Interviewer: What is the target?

Designer: A bacterial hydrolase of the HAD-IA family, or possibly one domain of it. The binder is an 80-residue miniprotein.

Interviewer: The target's sequence is: MAVQGIIFGLDGVMVSMREPLGKLSPDDILPGVMALLARLKSRRVKLAVASSGKDMQFVLKRIGLEHFFDAVVDGSGIREGEPDPEVYLEAANKLGLLPEGCLVVEAGDAGVEAAVAGGMKVLAVGSAWENPKADYRSRALRSVDLDLILK

The starting binder is: MEDDDEEFELYLHINADDGTVKVYYRDEDPSAPFDLEEKALLKMFKAFEEAEDDEDDPLTEEELAFYLALRRAYYRALSQ

Modelled complex:
Amino acid sequence: MAVQGIIFGLDGVMVSMREPLGKLSPDDILPGVMALLARLKSRRVKLAVASSGKDMQFVLKRIGLEHFFDAVVDGSGIREGEPDPEVYLEAANKLGLLPEGCLVVEAGDAGVEAAVAGGMKVLAVGSAWENPKADYRSRALRSVDLDLILK
Amino acid sequence: MEDDDEEFELYLHINADDGTVKVYYRDEDPSAPFDLEEKALLKMFKAFEEAEDDEDDPLTEEELAFYLALRRAYYRALSQ
Repeated sequence: MAVQGIIFGLDGVMVSMREPLGKLSPDDILPGVMALLARLKSRRVKLAVASSGKDMQFVLKRIGLEHFFDAVVDGSGIREGEPDPEVYLEAANKLGLLPEGCLVVEAGDAGVEAAVAGGMKVLAVGSAWENPKADYRSRALRSVDLDLILK
Repeated sequence: MEDDDEEFELYLHINADDGTVKVYYRDEDPSAPFDLEEKALLKMFKAFEEAEDDEDDPLTEEELAFYLALRRAYYRALSQ
């Protein structure tokens, strides 16, 4: 099944989290993220952000993307955090997509495991980029082959 | 078929009070725009400018057309 939606993790994927959260700004968006988001919008791909953390909405507001995504899933409605697949399954549901139509982008091994357990394709980046369970692996988002990962 | 900057006929509305930018797609249902703060949009422009120089992962014609249309719409919104 072709990928119709991408579900991004937050920390290490979208943003370099730093304290205090109130000082976060669009400058803390990780390299390659804004270009990737624009490229995906040009292709009409549905976009979600999912994390079992509780500061998701505040962080998105601080980096200027509060209302950018088609779906946002945080820990307030989730019983189990990663590596449990619940957070990514809920994101797929909010996008109106089957797990097989989704790709998860994750920088943590627990998040990669959660996506695999949920039956989704995974692009592992950052700290998880060498994770052998991921379908695709890249050290950085700016070098990702969209034609490859979206097929 | 990759068209010029007319492939994407984007419209932008900049909310001066909170700095949000609403982007509407050509022939798109008006109920499905996307939003971002102007500062995040400027980061997106900078990222595209840098990508134009990156021979390892160049923008596709579709992606470049989207960027140029978005940039044109932004300047159009600023002039109003």

Where do they meet?

Designer: Mainly along the target helix running from M34 to R43, and the neighbouring stretch from G64 to F68. The surface mixes hydrophobic side chains with lysine and arginine. All structures and binding effects here are computed, not measured. Each round is compared with the baseline, the best design so far.

Interviewer: How would P58V with E62R change the binder's engagement with the target?

Designer: They are predicted to strengthen it, and both enter the baseline. Binder E62 only grazes target S42 and R43, whereas arginine hydrogen-bonds to the S42 backbone, despite sitting near the positive R44. Loop position 58 makes no steady contact either way, and binder D57 loses its salt bridge to target R39. The hydrogen bond may help, but the mutations' effects can't be separated.

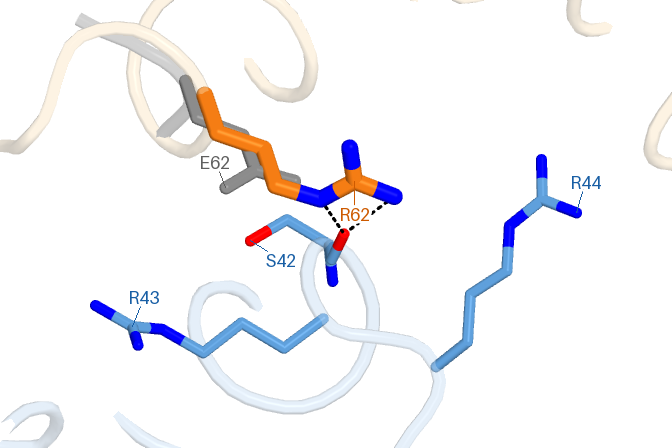
E62R beside target S42, R43 and R44, with the old side chain gray, the new one orange and target residues blue. Throughout, dashed lines are the polar contacts of just the one model drawn; a bond that most other predictions lack is treated as absent in the text.

Interviewer: Tell me if F34N compromises binding.

Designer: Yes, severely, in the prediction. F34, on the binder's third strand, rests against target K41 and F68. With asparagine, no reliable bound arrangement emerges. A small polar group probably can't replace a ring lying against an aromatic neighbour and lysine's hydrocarbon stem.

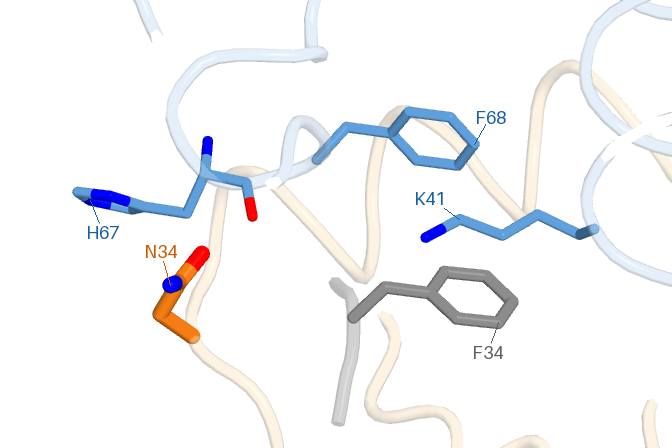
F34N laid onto the earlier design's pose, near target K41, H67 and F68.

Interviewer: If E63Q went into the binder, would the complex be more or less stable?

Designer: Much less stable, as modelled, with no dependable docking. E63, in the binder's second helix, forms salt bridges with target R39 and R43. Glutamine is nearly the same size but neutral, which suggests the charge is what matters.

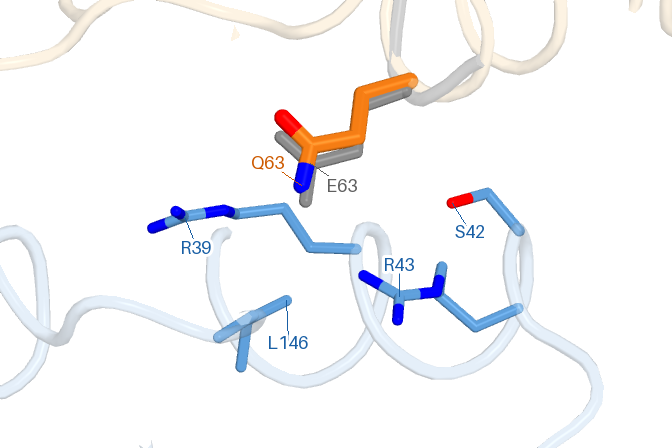
E63Q with target R39, S42, R43 and L146.

Interviewer: True or false: with F8Y, the binder no longer binds as well as the baseline.

Designer: False; it is predicted to bind about as well. This loop residue still leans on target S42 and adds a hydrogen bond to its backbone, but binder R62 loses its own bond there and its proximity to R44. That looks like an even trade. F8 stays.

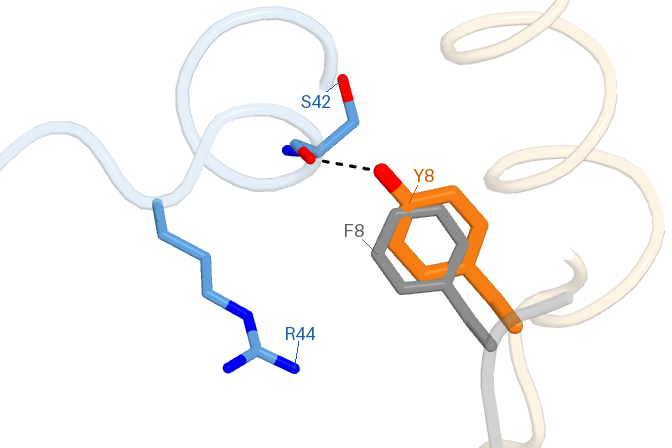
F8Y near target S42 and R44.

Interviewer: If we introduced L36M and E63P, should we expect the binder to improve?

Designer: No, expect a decline, and the binder's placement becomes uncertain. L36, on the third strand, touches target F68, and methionine would keep it hydrophobic. Proline at 63 removes the charge facing target R39 and R43 and may distort the helix. Given E63Q, I suspect the proline.

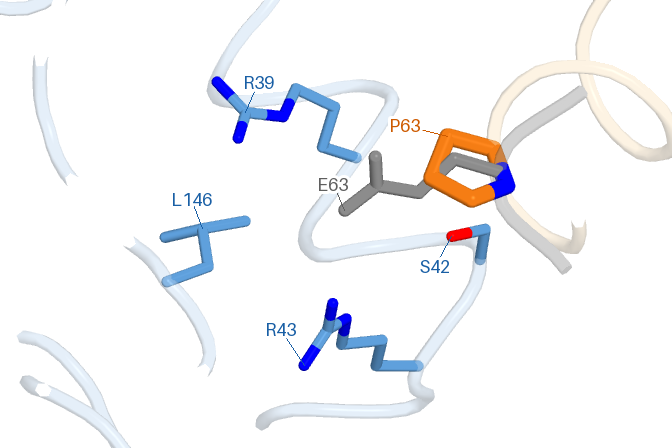
E63P with target R39, S42, R43 and L146.

Interviewer: What's the verdict on K43I with F66E?

Designer: Very unfavourable, with much weaker predicted binding and no convincing pose. K43, in the binder's first helix, contacts target P26 and pairs with D27. F66, in the second, covers target A38, K41 and S42. The pair removes a salt bridge and puts charge on a largely nonpolar patch; either could be damaging.

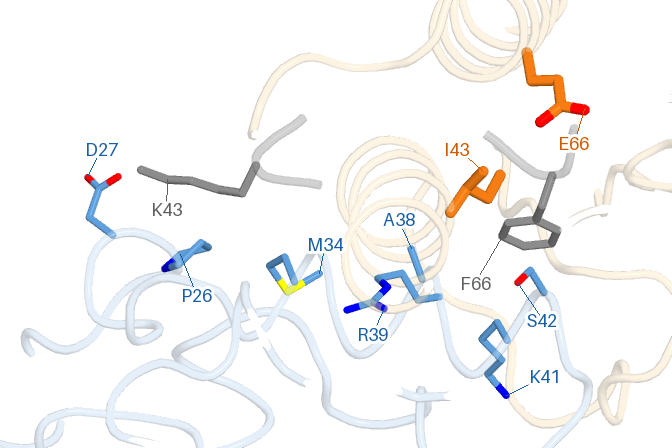
K43I and F66E laid onto the earlier design's pose, near target P26, D27, M34, A38, R39, K41 and S42.

Interviewer: How would A51L change engagement?

Designer: It strengthens predicted engagement and joins the baseline. Alanine at this first-helix position makes no lasting contact, but leucine reaches target R142, and binder V58 now meets target S143. The longer side chain probably extends the interface by lying along arginine's nonpolar stem.

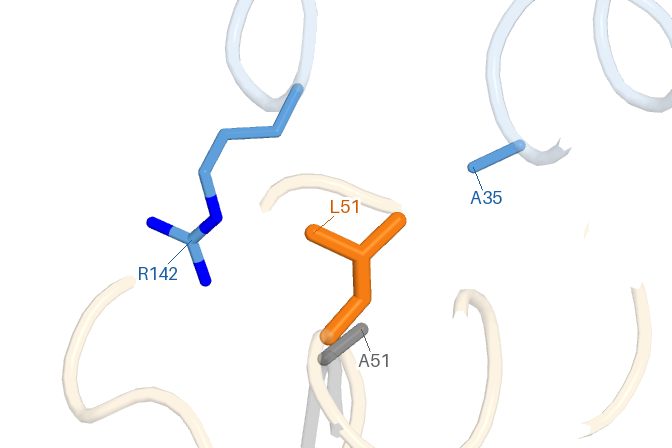
A51L near target A35 and R142.

Interviewer: Tell me if A40L with K43N compromises binding.

Designer: Yes, the model has binding compromised. In the first helix, A40 touches target G64, while leucine also reaches P26, I29, M34 and L65. But asparagine at 43 gives up the contact with P26 and the salt bridge to D27. Elsewhere, binder M44 gains target F68 and binder L36 loses target L65. Lost charge pairing or crowding could outweigh the added packing.

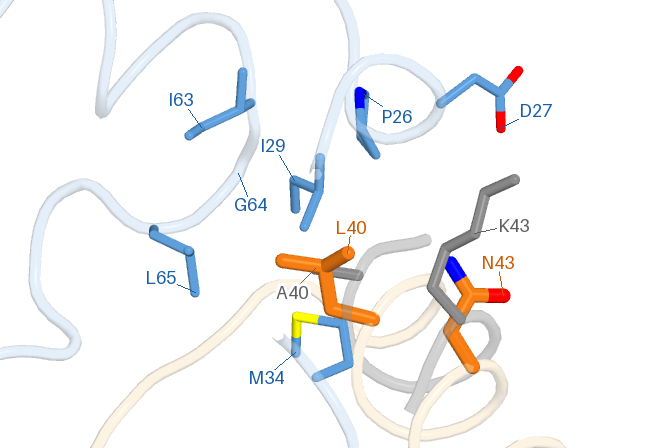
A40L and K43N among target P26, D27, I29, M34, I63, G64 and L65.

Interviewer: With F34Y and M44G, would the complex be more or less stable?

Designer: Far less stable, by prediction, and without a trustworthy pose. Tyrosine adds a hydroxyl to the ring facing target K41 and F68. Glycine strips away the first-helix side chain covering target M34 and A38, and tends to loosen helices. Tyrosine's own effect remains unknown.

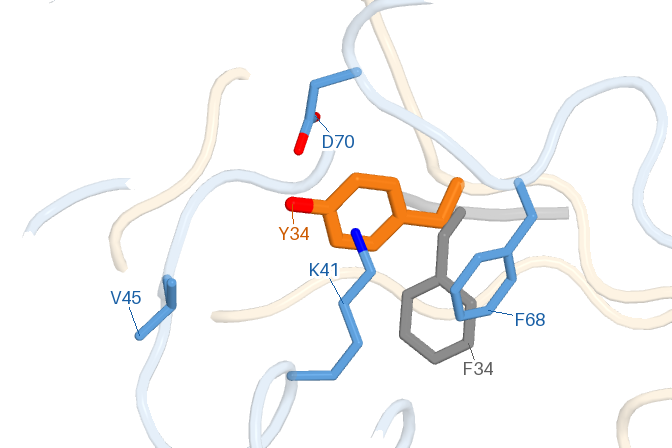
F34Y laid onto the earlier design's pose, near target K41, V45, F68 and D70.

Interviewer: True or false: with E28L and M44F, the binder falls short of the baseline.

Designer: True, it is predicted to bind far less well, with no clear docking. Leucine removes loop residue E28's salt bridge to target R44. Phenylalanine puts a rigid ring where flexible methionine fits against target M34 and A38. Both are plausible causes.

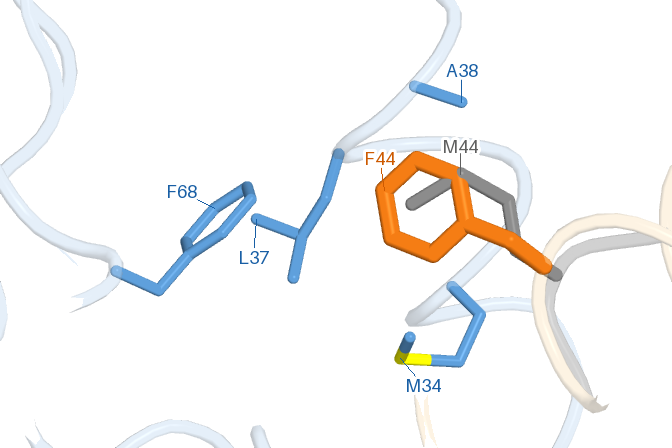
M44F with target M34, L37, A38 and F68.

Interviewer: Should we expect F34W to improve the binder?

Designer: No, expect no meaningful change. Tryptophan keeps the contacts with target K41 and F68, though binder F66 slips off target A38. A larger aromatic seems acceptable but offers no advantage, so F34 remains.

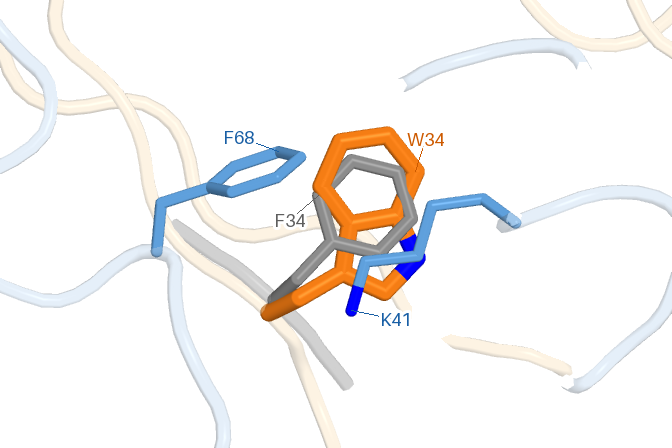
F34W against target K41 and F68.

Interviewer: What's the verdict on A47T with L51F?

Designer: Unfavourable, with weaker computed binding. Both sit in the first helix. Threonine keeps alanine's contact with target A35, and phenylalanine touches A35 as well as R142. However, binder A40 leaves target G64, and binder K43 loses its salt bridge to D27. The extra bulk may be nudging the helix out of place.

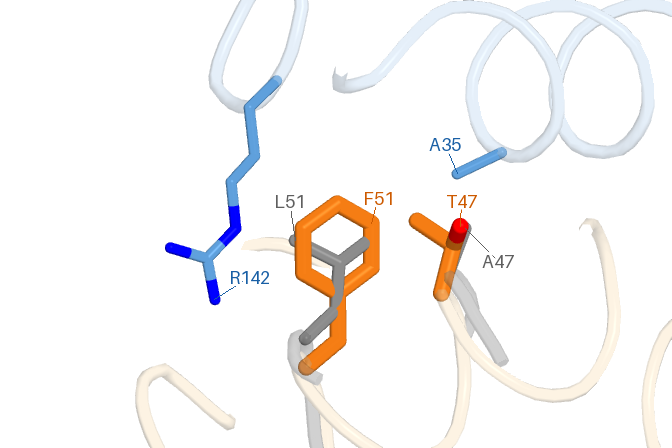
L51F and A47T near target A35 and R142.

Interviewer: How would F66M change engagement?

Designer: It weakens predicted engagement sharply, leaving the pose unresolved. Methionine is hydrophobic too, so that property alone seems insufficient. The binder probably needs the broad, flat ring to cover target A38, K41 and S42.

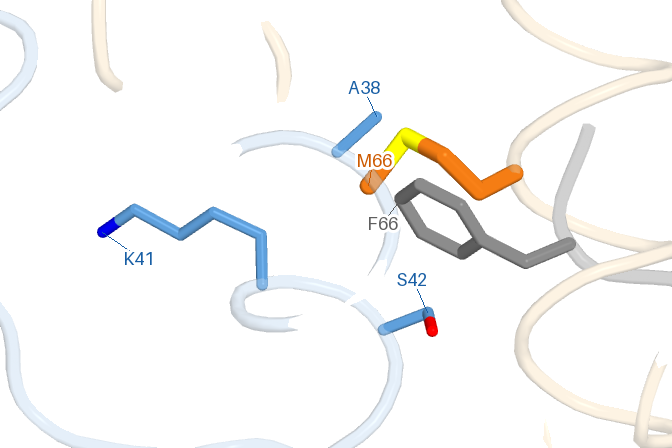
F66M beside target A38, K41 and S42.

Interviewer: Tell me if F34Q compromises binding.

Designer: Yes, heavily, in the model, which finds no credible complex. Glutamine is longer than asparagine, yet fares similarly. Since tryptophan is tolerated, target K41 and F68 appear to want a large aromatic face here.

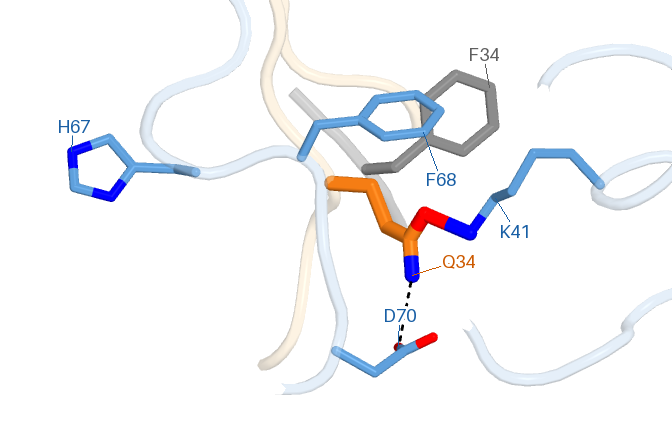
F34Q with target K41, H67, F68 and D70.

Interviewer: With D35S, would the complex be more or less stable?

Designer: More stable, as computed, so it joins the baseline. Aspartate on the third strand simply touches target H67. Serine keeps that contact and forms backbone-to-backbone hydrogen bonds with H67 and F68. Binder S31 also bonds to target R44 and binder M44 reaches F68, while binder A40 loses G64. Perhaps a smaller, neutral side chain lets the backbones settle together.

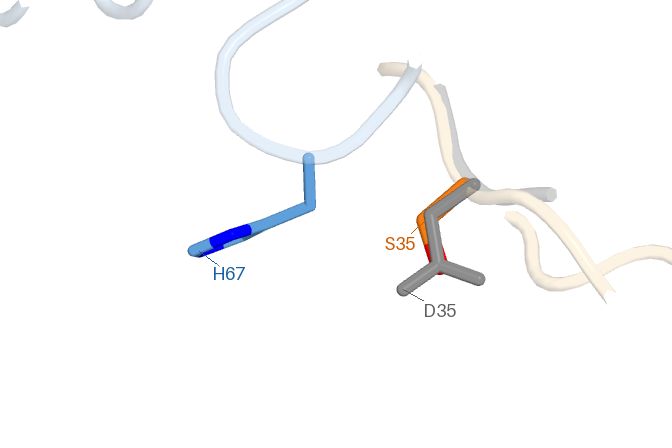
D35S next to target H67.

Interviewer: True or false: with L36M and D56P, the binder no longer matches the baseline.

Designer: False; it is predicted to bind better, and both are kept. Methionine holds target F68 but gives up leucine's contact with L65. Loop position 56 has no steady contact before or after. Binder A40 regains target G64, M44 meets target L37, and D54 meets target R142, while F48 loses target A35. Proline might stiffen the loop, but neither mutation can claim the gain alone. This does strengthen the suspicion against E63P earlier.

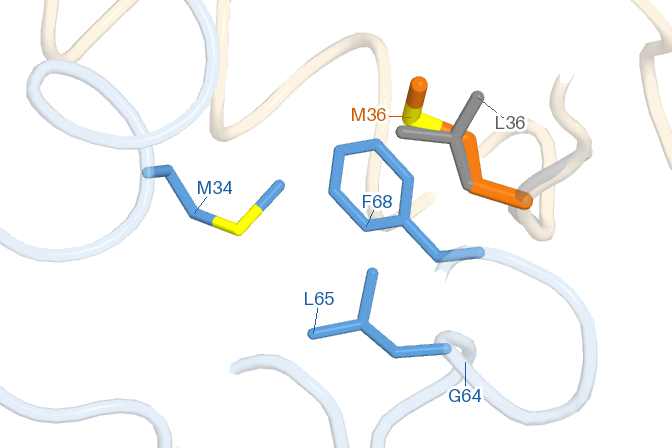
L36M among target M34, G64, L65 and F68.

Interviewer: If we introduced F8Y and M44Y, should we expect improvement?

Designer: No, expect a steep decline. Y8 again hydrogen-bonds to the target's S42 backbone. Y44 keeps target M34 and A38 but loses L37 and F68. Binder D29 and S31 also let go of target R44, and S35 stops packing against H67. F8Y alone was neutral on an earlier baseline, so a poorly fitting ring at 44 is the likelier cause.

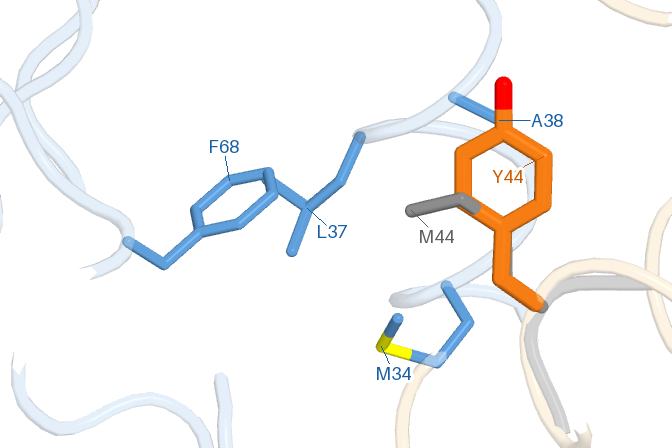
M44Y with target M34, L37, A38 and F68.

Interviewer: What's the verdict on P30E?

Designer: Neutral. Predicted binding is about unchanged, so P30 stays. Neither residue at this loop position holds a target contact. Binder Y25 gains contacts with target K41 and R44, and binder D27 pairs with R44, but why these bring no benefit is unclear.

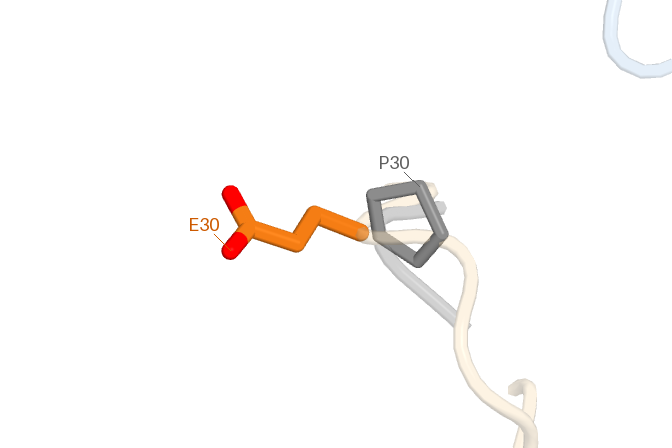
P30E, with no target residue close enough to be drawn.

Interviewer: Which design comes out best overall?

Designer: The one carrying D35S, L36M, A51L, D56P, P58V and E62R. It is predicted to bind far better than the start, with a confidently modelled interface.

Its sequence is: MEDDDEEFELYLHINADDGTVKVYYRDEDPSAPFSMEEKALLKMFKAFEELEDDEPDVLTERELAFYLALRRAYYRALSQ

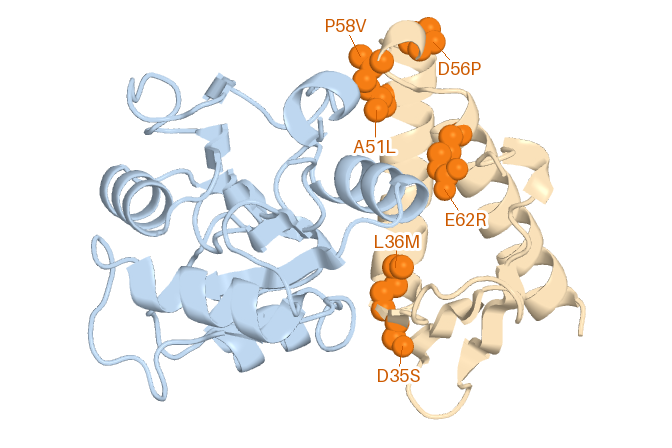
The final complex, with the target pale blue, the binder pale orange and side chains that differ from the start as orange spheres.

Interviewer: So what does this target want from a binder?

Designer: The predictions favor a hydrophobic centre: phenylalanine or tryptophan at binder position 34 against target K41 and F68, phenylalanine at 66 against K41 and S42, and methionine at 44 over M34, L37, A38 and F68. Around it, they favor glutamate at 63 for target R39 and R43, leucine at 51 for R142, and serine at 35, where the backbones pair. Lysine at 43, facing target D27, also looks worth keeping, though it and M44 are only ever changed alongside other mutations.

They argue against polar amides at 34, losing the ring at 66 or the charge at 63, and probably glycine or aromatics at 44. Added bulk along the first helix calls for caution, because extra contacts there don't always bring better predicted binding.